A tryptophan is the bulkiest residue in a largely helical site on the histidine-containing phosphotransfer protein of pomegranate (Punica granatum). Around it lie aliphatic, polar and charged side chains, and the binder designed against this surface is a 112-residue nanobody.

Target sequence: MKRSSLLQQAAATKQTLFDEGVLDDQFLQLEDIYGDPKSLEELITWSFGESAKNIGTIEQLLERASIDFIEVGKALHKLKGTSASIGAKNVLMKVNEMTEQCKTNTVDGCKASLQGLKNEQNDLKEKLTIYLQMKRQAQPGGAA

Starting nanobody: EVQLVESGGGLVQAGGSLRLSCVASGITSGLDYAAWYRQPPGNERDWVATIMYDSTKYADSVKGRFTVSRDNAKNTLYLQMNSLEPEDTATYYCWDLLQRIWGQGTLVTVSS

Computed backbone of the complex, before any changes:
């Protein structure tokens, strides 16, 4: 496949991510700052790791007989920062929704919100990984 | 109300140093995700440096001369500027990536 066609496919894929609300304009600033694709991929991989860690922490906390909502809130705040910084719009919306549910100490609401958040995080990871692979393949000398 | 207030700007001779501060008020979580931008007179706002949790990144024009740090207990972001050049003359702005807000800016003037 020619490099110019790969560039067009990557651009179209990115536009779809914006149209679907997966990404917001902060991601464009991130691409400008981390213009080297390796640096961008390292940051995004780091963010996925941090998100997985914080989601896991929330899962463990919500399974306890006595739920420490202060610690849930701390983990949600870290997840909010990670998501906002990479422009993960749909995930950020779910983090904010869950934060509101956890303020009312509604255990069932928090648990239900967590599933929605996990679904959005998985959707982001899948779609953004595909975009980054396309972007890497479109580079001079790039390979899949 | 969430606000960012920059300070530490001023007039300095080329080769000198300044440390800029950005204090966040109304925020309980600190400045884990923040950036410095600058606007030279008559020009657009340019990116200078970003801190994202433990990761920092700098514009090529300031690498090795500028350092970003933070003190989350004080909700303060710092920009240490060394070996200043006349081209560093600008209004420096703090940007909070989480709150999506700018500070008011602090003027740095570097004389020859």
């Amino acid at each position: 496949m020619k490099r110019s066609s790969l560039l067009q496919q990557a651009a179209a894929t990115k536009q779809t991510l914006f149209d679907e609300g997966v990404l917001d304009d902060q991601f464009l600033q991130l691409e400008d700052i981390y213009g080297d694709p390796k640096s961008l991929e390292e940051l995004i991989t780091w963010s996925f790791g941090e998100s997985a860690k914080n989601i896991g922490t929330i899962e463990q906390l919500l399974e306890r007989a006595s739920i420490d909502f202060i610690e849930v809130g701390k983990a949600l705040h870290k997840l909010k920062g990670t998501s906002a910084s990479i422009g993960a719009k749909n995930v950020l919306m779910k983090v904010n929704e869950m934060t509101e549910q956890c303020k009312t100490n509604t255990v069932d609401g928090c648990k239900a919100s967590l599933q929605g958040l996990k679904n959005e995080q998985n959707d982001l990871k899948e779609k953004l990984t595909i975009y980054l692979q396309m972007k890497r393949q479109a580079q001079p000398g790039g390979a899949a | 109300e969430v606000q960012l207030v920059e300070s530490g700007g001023g007039l300095v001779q080329a080769g000198g140093s300044l440390r800029l501060s950005c204090v966040a008020s109304g925020i309980t979580s600190g400045l884990d995700y923040a950036a410095w931008y600058r606007q030279p007179p008559g020009n657009e706002r340019d990116w200078v440096a970003t801190i994202m949790y433990d990761s920092t990144k700098y514009a090529d024009s300031v690498k090795g001369r500028f350092t970003v740090s933070r003190d989350n207990a004080k909700n303060t972001l710092y920009l240490q500027m060394n070996s200043l050049e006349p081209e560093d003359t600008a209004t420096y702005y703090c940007w909070d990536l989480l709150q999506r807000i700018w500070g008011q800016g602090t003027l740095v003037t570097v004389s020859s």

All structures here are predicted, and every verdict on binding is computed from their interfaces rather than measured. Residues are numbered sequentially along each chain, not by an antibody convention.

At the outset, the nanobody's Tyr33 in CDR1 rests on target Gly81 and Thr82, and Met52 in CDR2 meets target Leu43. In CDR3, Leu97 touches target Ser85, while Arg100 forms a salt bridge with target Asp24. Each round makes one mutation in the parent sequence, the best nanobody so far.

## Round 1: Met52 to Leu

Met52 lies against target Leu43. Our calculations indicate that changing it to Leu favors complex formation, and the variant becomes the parent sequence. Leu52 packs against target Trp46 instead. A compact, branched hydrocarbon probably suits the broad indole ring better than flexible methionine does.

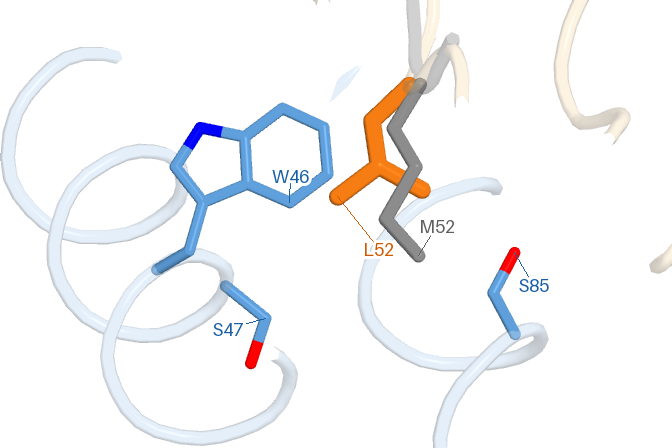
Met52 to Leu near target Trp46, Ser47 and Ser85, with the old binder laid onto the new pose, the old side chain gray, the new one orange and target residues blue. Throughout, dashed lines are the polar contacts of just the one model drawn; only those that persist from model to model count as bonds in the text.

## Round 2: Asp54 to Leu

Asp54 in CDR2 forms a salt bridge with target Lys78 but also sits near the like charge of target Glu50. Leu here is predicted to reduce affinity. It finds no lasting partner, and the nanobody shifts, moving its Lys57 from target Trp46 to Tyr34. The salt bridge seems to be worth more than relief from the repulsion.

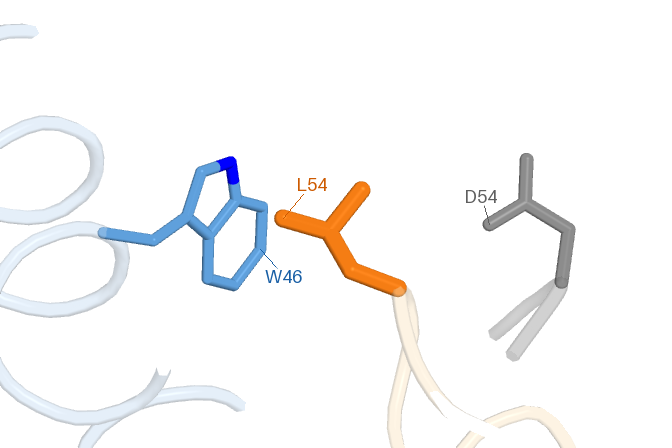
Asp54 to Leu with target Trp46, the old binder laid onto the new pose.

## Round 3: Asp54 to Arg

The same aspartate, between target Glu50 and Lys78, now has its charge reversed. The mutation leaves the modelled hold on the target far looser, and no reliable pose emerges. Arginine might have paired with Glu50, but repulsion from Lys78 plausibly dominates. Asp54 stays.

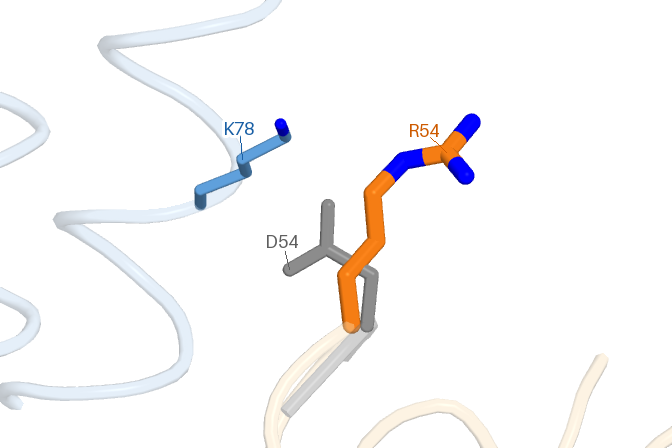
Asp54 to Arg with target Lys78, the variant laid onto the earlier design's pose.

## Round 4: Tyr53 to Arg

Tyr53 in CDR2 leans on target His77 and Lys78. In the Arg variant, predicted recognition is much poorer, and the complex cannot be modelled with confidence. A long cation beside Lys78 is again a likely cause.

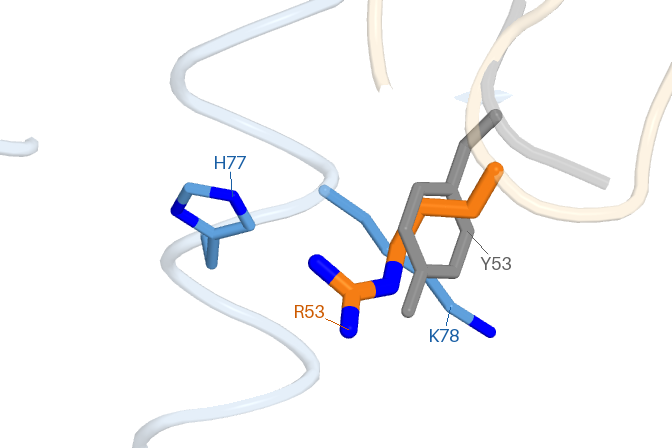
Tyr53 to Arg with target His77 and Lys78.

## Round 5: Leu52 to Arg

Leu52 sits against target Trp46. Calculations indicate that Arg strongly disfavors complex formation. With no trustworthy pose to inspect, we can only infer that this hydrophobic patch cannot accommodate a large charged group.

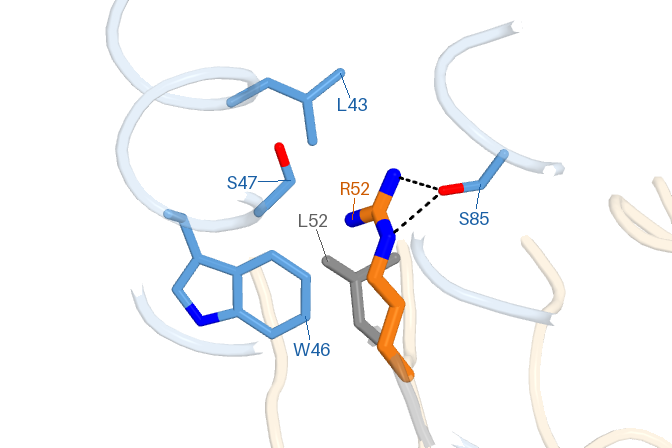
Leu52 to Arg with target Leu43, Trp46, Ser47 and Ser85.

## Round 6: Leu97 to Phe

Leu97 contacts target Ser85. Phe is predicted to enhance affinity over the parent sequence, and it is carried forward. The ring keeps Ser85 and reaches target Gln26. Elsewhere, nanobody Tyr33 gains target His77 and Lys78, and framework Trp47 hydrogen-bonds to target Tyr34. The benefit may come from this wider settling as much as from the ring itself.

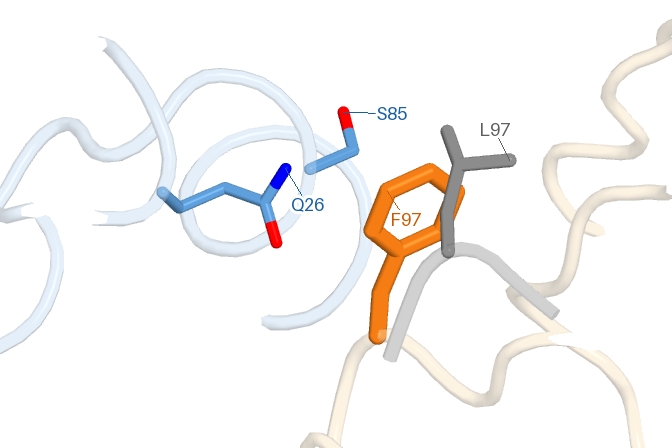
Leu97 to Phe with target Gln26 and Ser85.

## Round 7: Leu52 to Met

Leu52, still on target Trp46, is returned to methionine. The reversion leaves the computed hold looser. Met52 also reaches Trp46, but nanobody Tyr33 loses target His77. Leucine thus wins in two backgrounds, which suggests that shape matters as well as hydrophobicity.

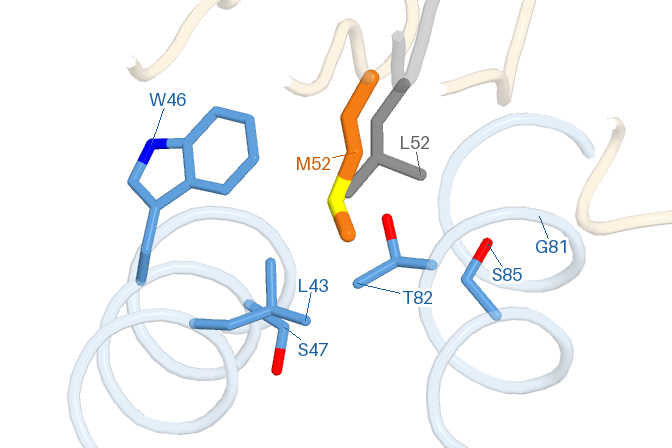
Leu52 to Met with target Leu43, Trp46, Ser47, Gly81, Thr82 and Ser85.

## Round 8: Leu98 to Lys

Leu98 in CDR3 lies along target Lys80. With Lys in its place, modelled recognition is poorer. The new side chain makes no stable contact, and nanobody Phe97 loses target Gln26. Leucine can pack against the hydrocarbon stem of Lys80, whereas a second lysine is probably repelled by its tip.

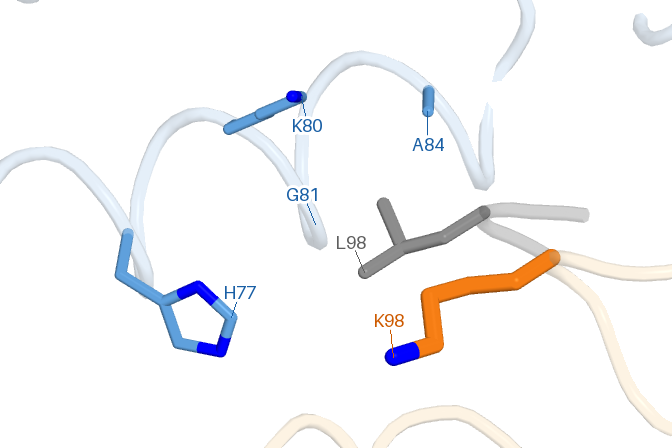
Leu98 to Lys with target His77, Lys80, Gly81 and Ala84.

## Round 9: Leu98 to Ala

The leucine against target Lys80 is next trimmed to a methyl group. Our calculations indicate that this disfavors complex formation. Ala98 only grazes target Gly81 and Ala84, and the pose shifts, taking nanobody Thr50 and Lys57 off target Trp46. Alanine appears too short to brace this side of the interface.

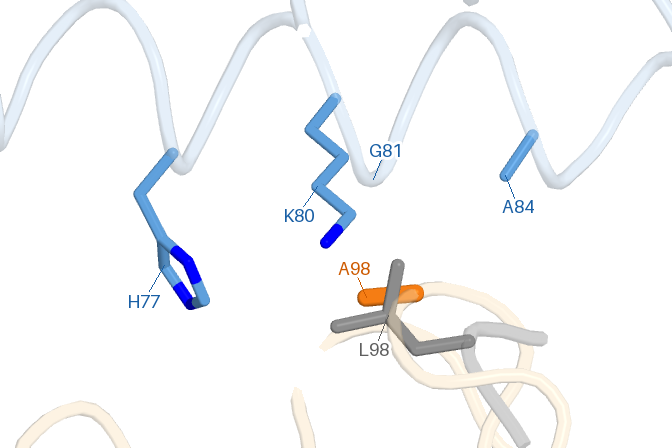
Leu98 to Ala with target His77, Lys80, Gly81 and Ala84.

## Round 10: Phe97 to Ala

Phe97 spans target Gln26 and Ser85. Ala is predicted to leave affinity about the same, and the parent sequence is kept. Ala97 retains Ser85, while nanobody Trp95 now packs against both Gln26 and Ser85, giving up a hydrogen bond to Gln26. This neighbor may compensate for the missing ring, so bulk at position 97 seems optional.

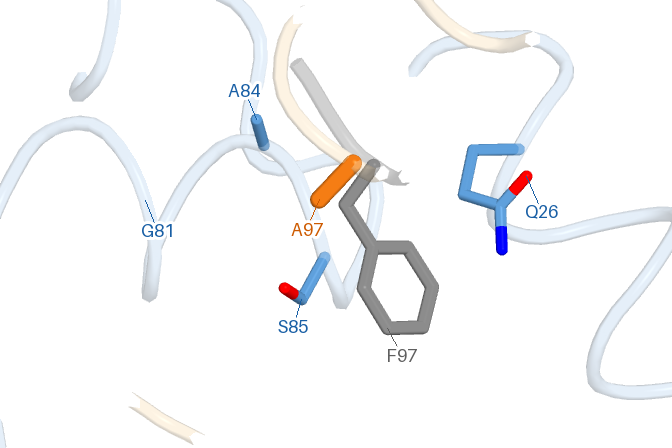
Phe97 to Ala with target Gln26, Gly81, Ala84 and Ser85.

## Round 11: Tyr33 to Arg

Tyr33 covers target His77, Lys78 and Gly81. Arg leaves the predicted hold far looser. Of those three contacts, only Gly81 survives. A flat ring can lie over the helix where glycine exposes it, while arginine probably fits less well and brings positive charge toward Lys78.

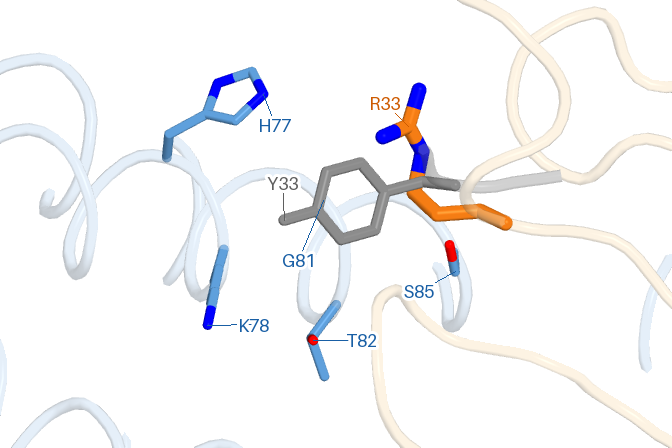
Tyr33 to Arg with target His77, Lys78, Gly81, Thr82 and Ser85.

## Round 12: Phe97 to Pro

Phe97, on target Gln26 and Ser85, is replaced by proline. In this variant, computed recognition is poorer. Pro97 keeps Ser85 and nanobody Trp95 rearranges just as it does with alanine, although nanobody Trp47 loses its hydrogen bond to target Tyr34. Since alanine is tolerated, proline's constraint on the CDR3 backbone is a likelier cause than its small size.

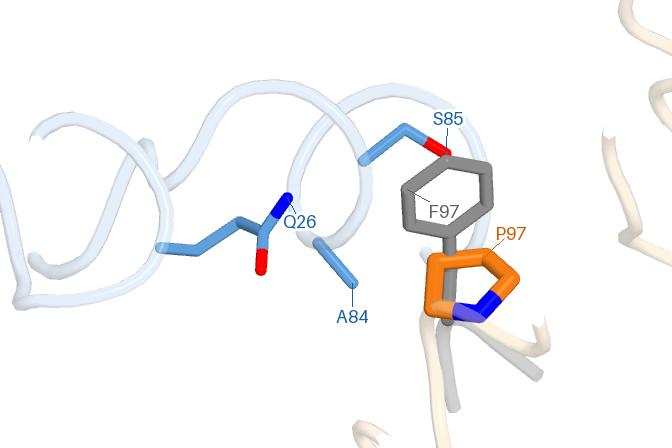
Phe97 to Pro with target Gln26, Ala84 and Ser85.

## Round 13: Leu52 to Tyr

An aromatic ring replaces the leucine that meets target Trp46. Calculations indicate that the mutation disfavors complex formation. Tyr52 contacts target Leu43 and Ser85 instead, and nanobody Thr50 also leaves Trp46. The ring is probably too large for the space that leucine fills.

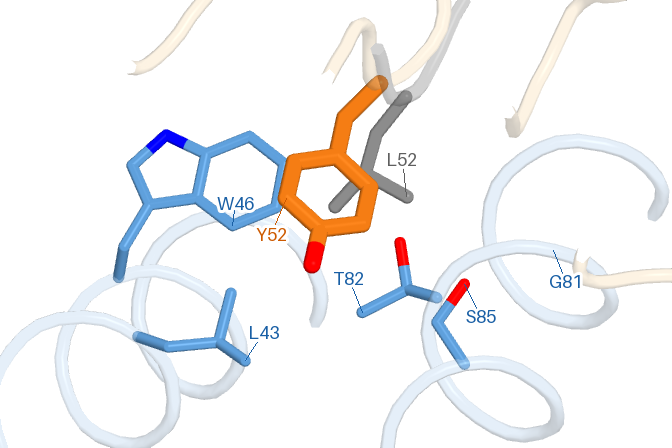
Leu52 to Tyr with target Leu43, Trp46, Gly81, Thr82 and Ser85.

## Round 14: Leu98 to Val

Leu98, the partner of target Lys80, is shortened by one carbon. Val is predicted to reduce affinity. Like alanine, it merely brushes target Gly81 and Ala84, and nanobody Tyr33 loses target His77 and Lys78. Hydrophobicity without leucine's reach appears insufficient.

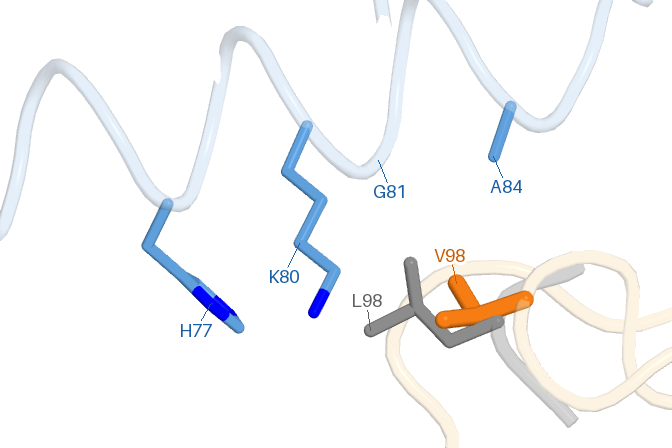
Leu98 to Val with target His77, Lys80, Gly81 and Ala84.

## Round 15: Tyr53 to Gly

Tyr53 at this stage touches target Lys78. Removing its side chain leaves the modelled hold far tighter, and this variant becomes the parent sequence. Gly53 has no persistent target contact, while nanobody Asp32 gains a hydrogen bond to target His77 as Tyr33 lets go of it. These contacts hardly explain so large a gain. Glycine may relieve crowding or let CDR2 adopt a backbone shape that tyrosine and arginine resist.

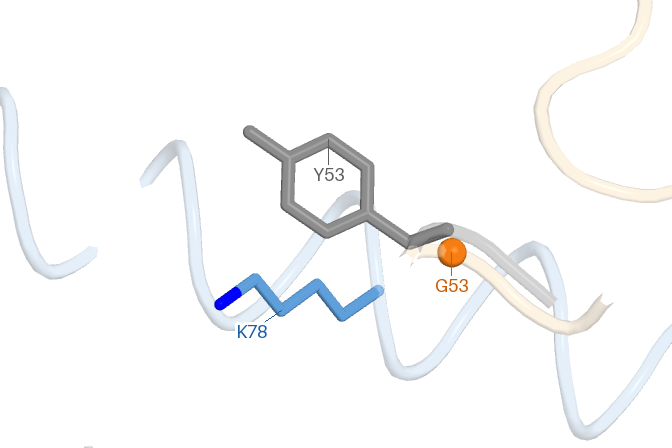
Tyr53 to Gly with target Lys78.

## Round 16: Lys57 to Arg

Lys57 in CDR2 rests on target Trp46. In the Arg variant, predicted recognition is essentially intact, and the parent sequence stands. Arg57 moves to target Leu43, and nanobody Trp47 gains target Ile33 while losing its hydrogen bond to target Tyr34. Gains and losses seem to cancel.

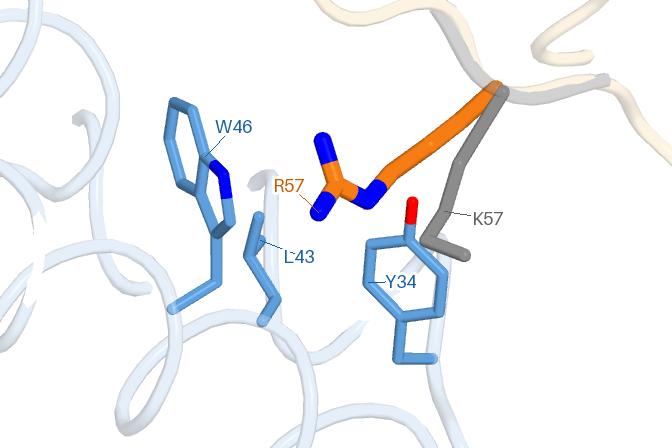
Lys57 to Arg with target Tyr34, Leu43 and Trp46, the old binder laid onto the new pose.

## Round 17: Leu98 to Val

Leu98 still contacts target Lys80, and valine is now tested alongside Gly53. Our calculations indicate that it strongly disfavors complex formation. Val98 does reach Lys80, but the pose shifts, and hydrogen bonds from nanobody Asp32 to target His77 and from nanobody Trp47 to target Tyr34 are lost. The shorter side chain may keep its partner only at the expense of the overall fit.

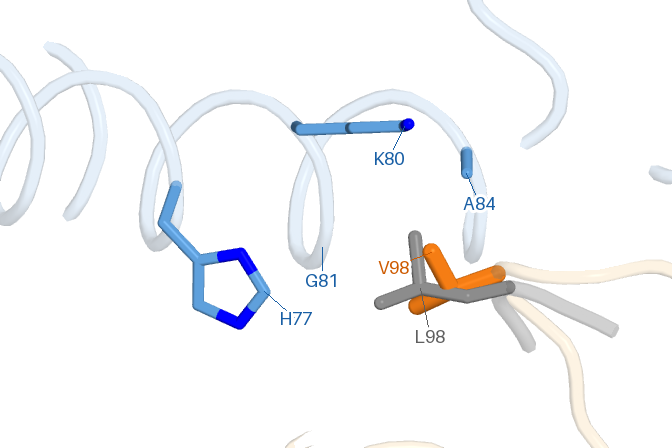
Leu98 to Val with target His77, Lys80, Gly81 and Ala84.

## What the target asks of a binder

The best design comes from round 15 and carries Met52 to Leu, Tyr53 to Gly and Leu97 to Phe. Its interface is modelled with confidence, and its predicted binding is far better than that of the starting nanobody.

Final nanobody: EVQLVESGGGLVQAGGSLRLSCVASGITSGLDYAAWYRQPPGNERDWVATILGDSTKYADSVKGRFTVSRDNAKNTLYLQMNSLEPEDTATYYCWDFLQRIWGQGTLVTVSS

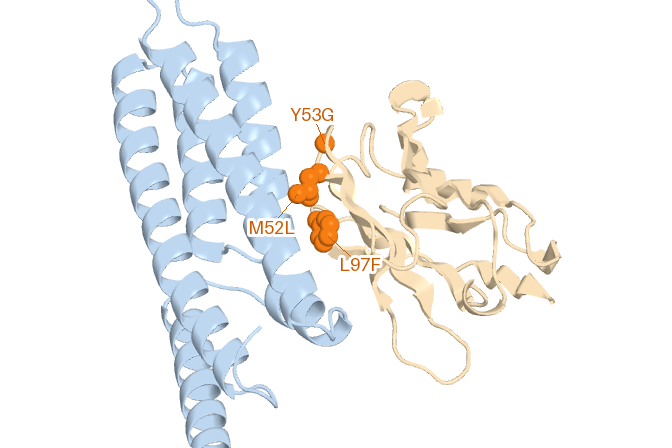
The final complex, with the target pale blue, the binder pale orange and side chains that differ from the start as orange spheres.

The predictions favor leucine at two binder positions: 52, against target Trp46, Ser47 and Thr82, and 98, against target Lys80. Every alternative tried at either falls short. They also favor tyrosine at 33 over target Lys78 and Gly81, glycine at 53 and aspartate at 54. Position 97, by target Ser85, accepts Phe or Ala, and position 57 accepts Lys or Arg.

Other contacts support the model but are untested by mutation. Binder Asp32 hydrogen-bonds to target His77, and Thr50 and Ser55 flank target Trp46. Framework Tyr37 and Trp47 meet target Ile33 and Tyr34, respectively, while binder Trp95 engages target Gln26 and Gln29, and Arg100 pairs with target Asp24.

The predictions argue against new positive charge near target Lys78 and Lys80, a large or charged side chain at binder position 52, a shorter one at 98, and proline at 97.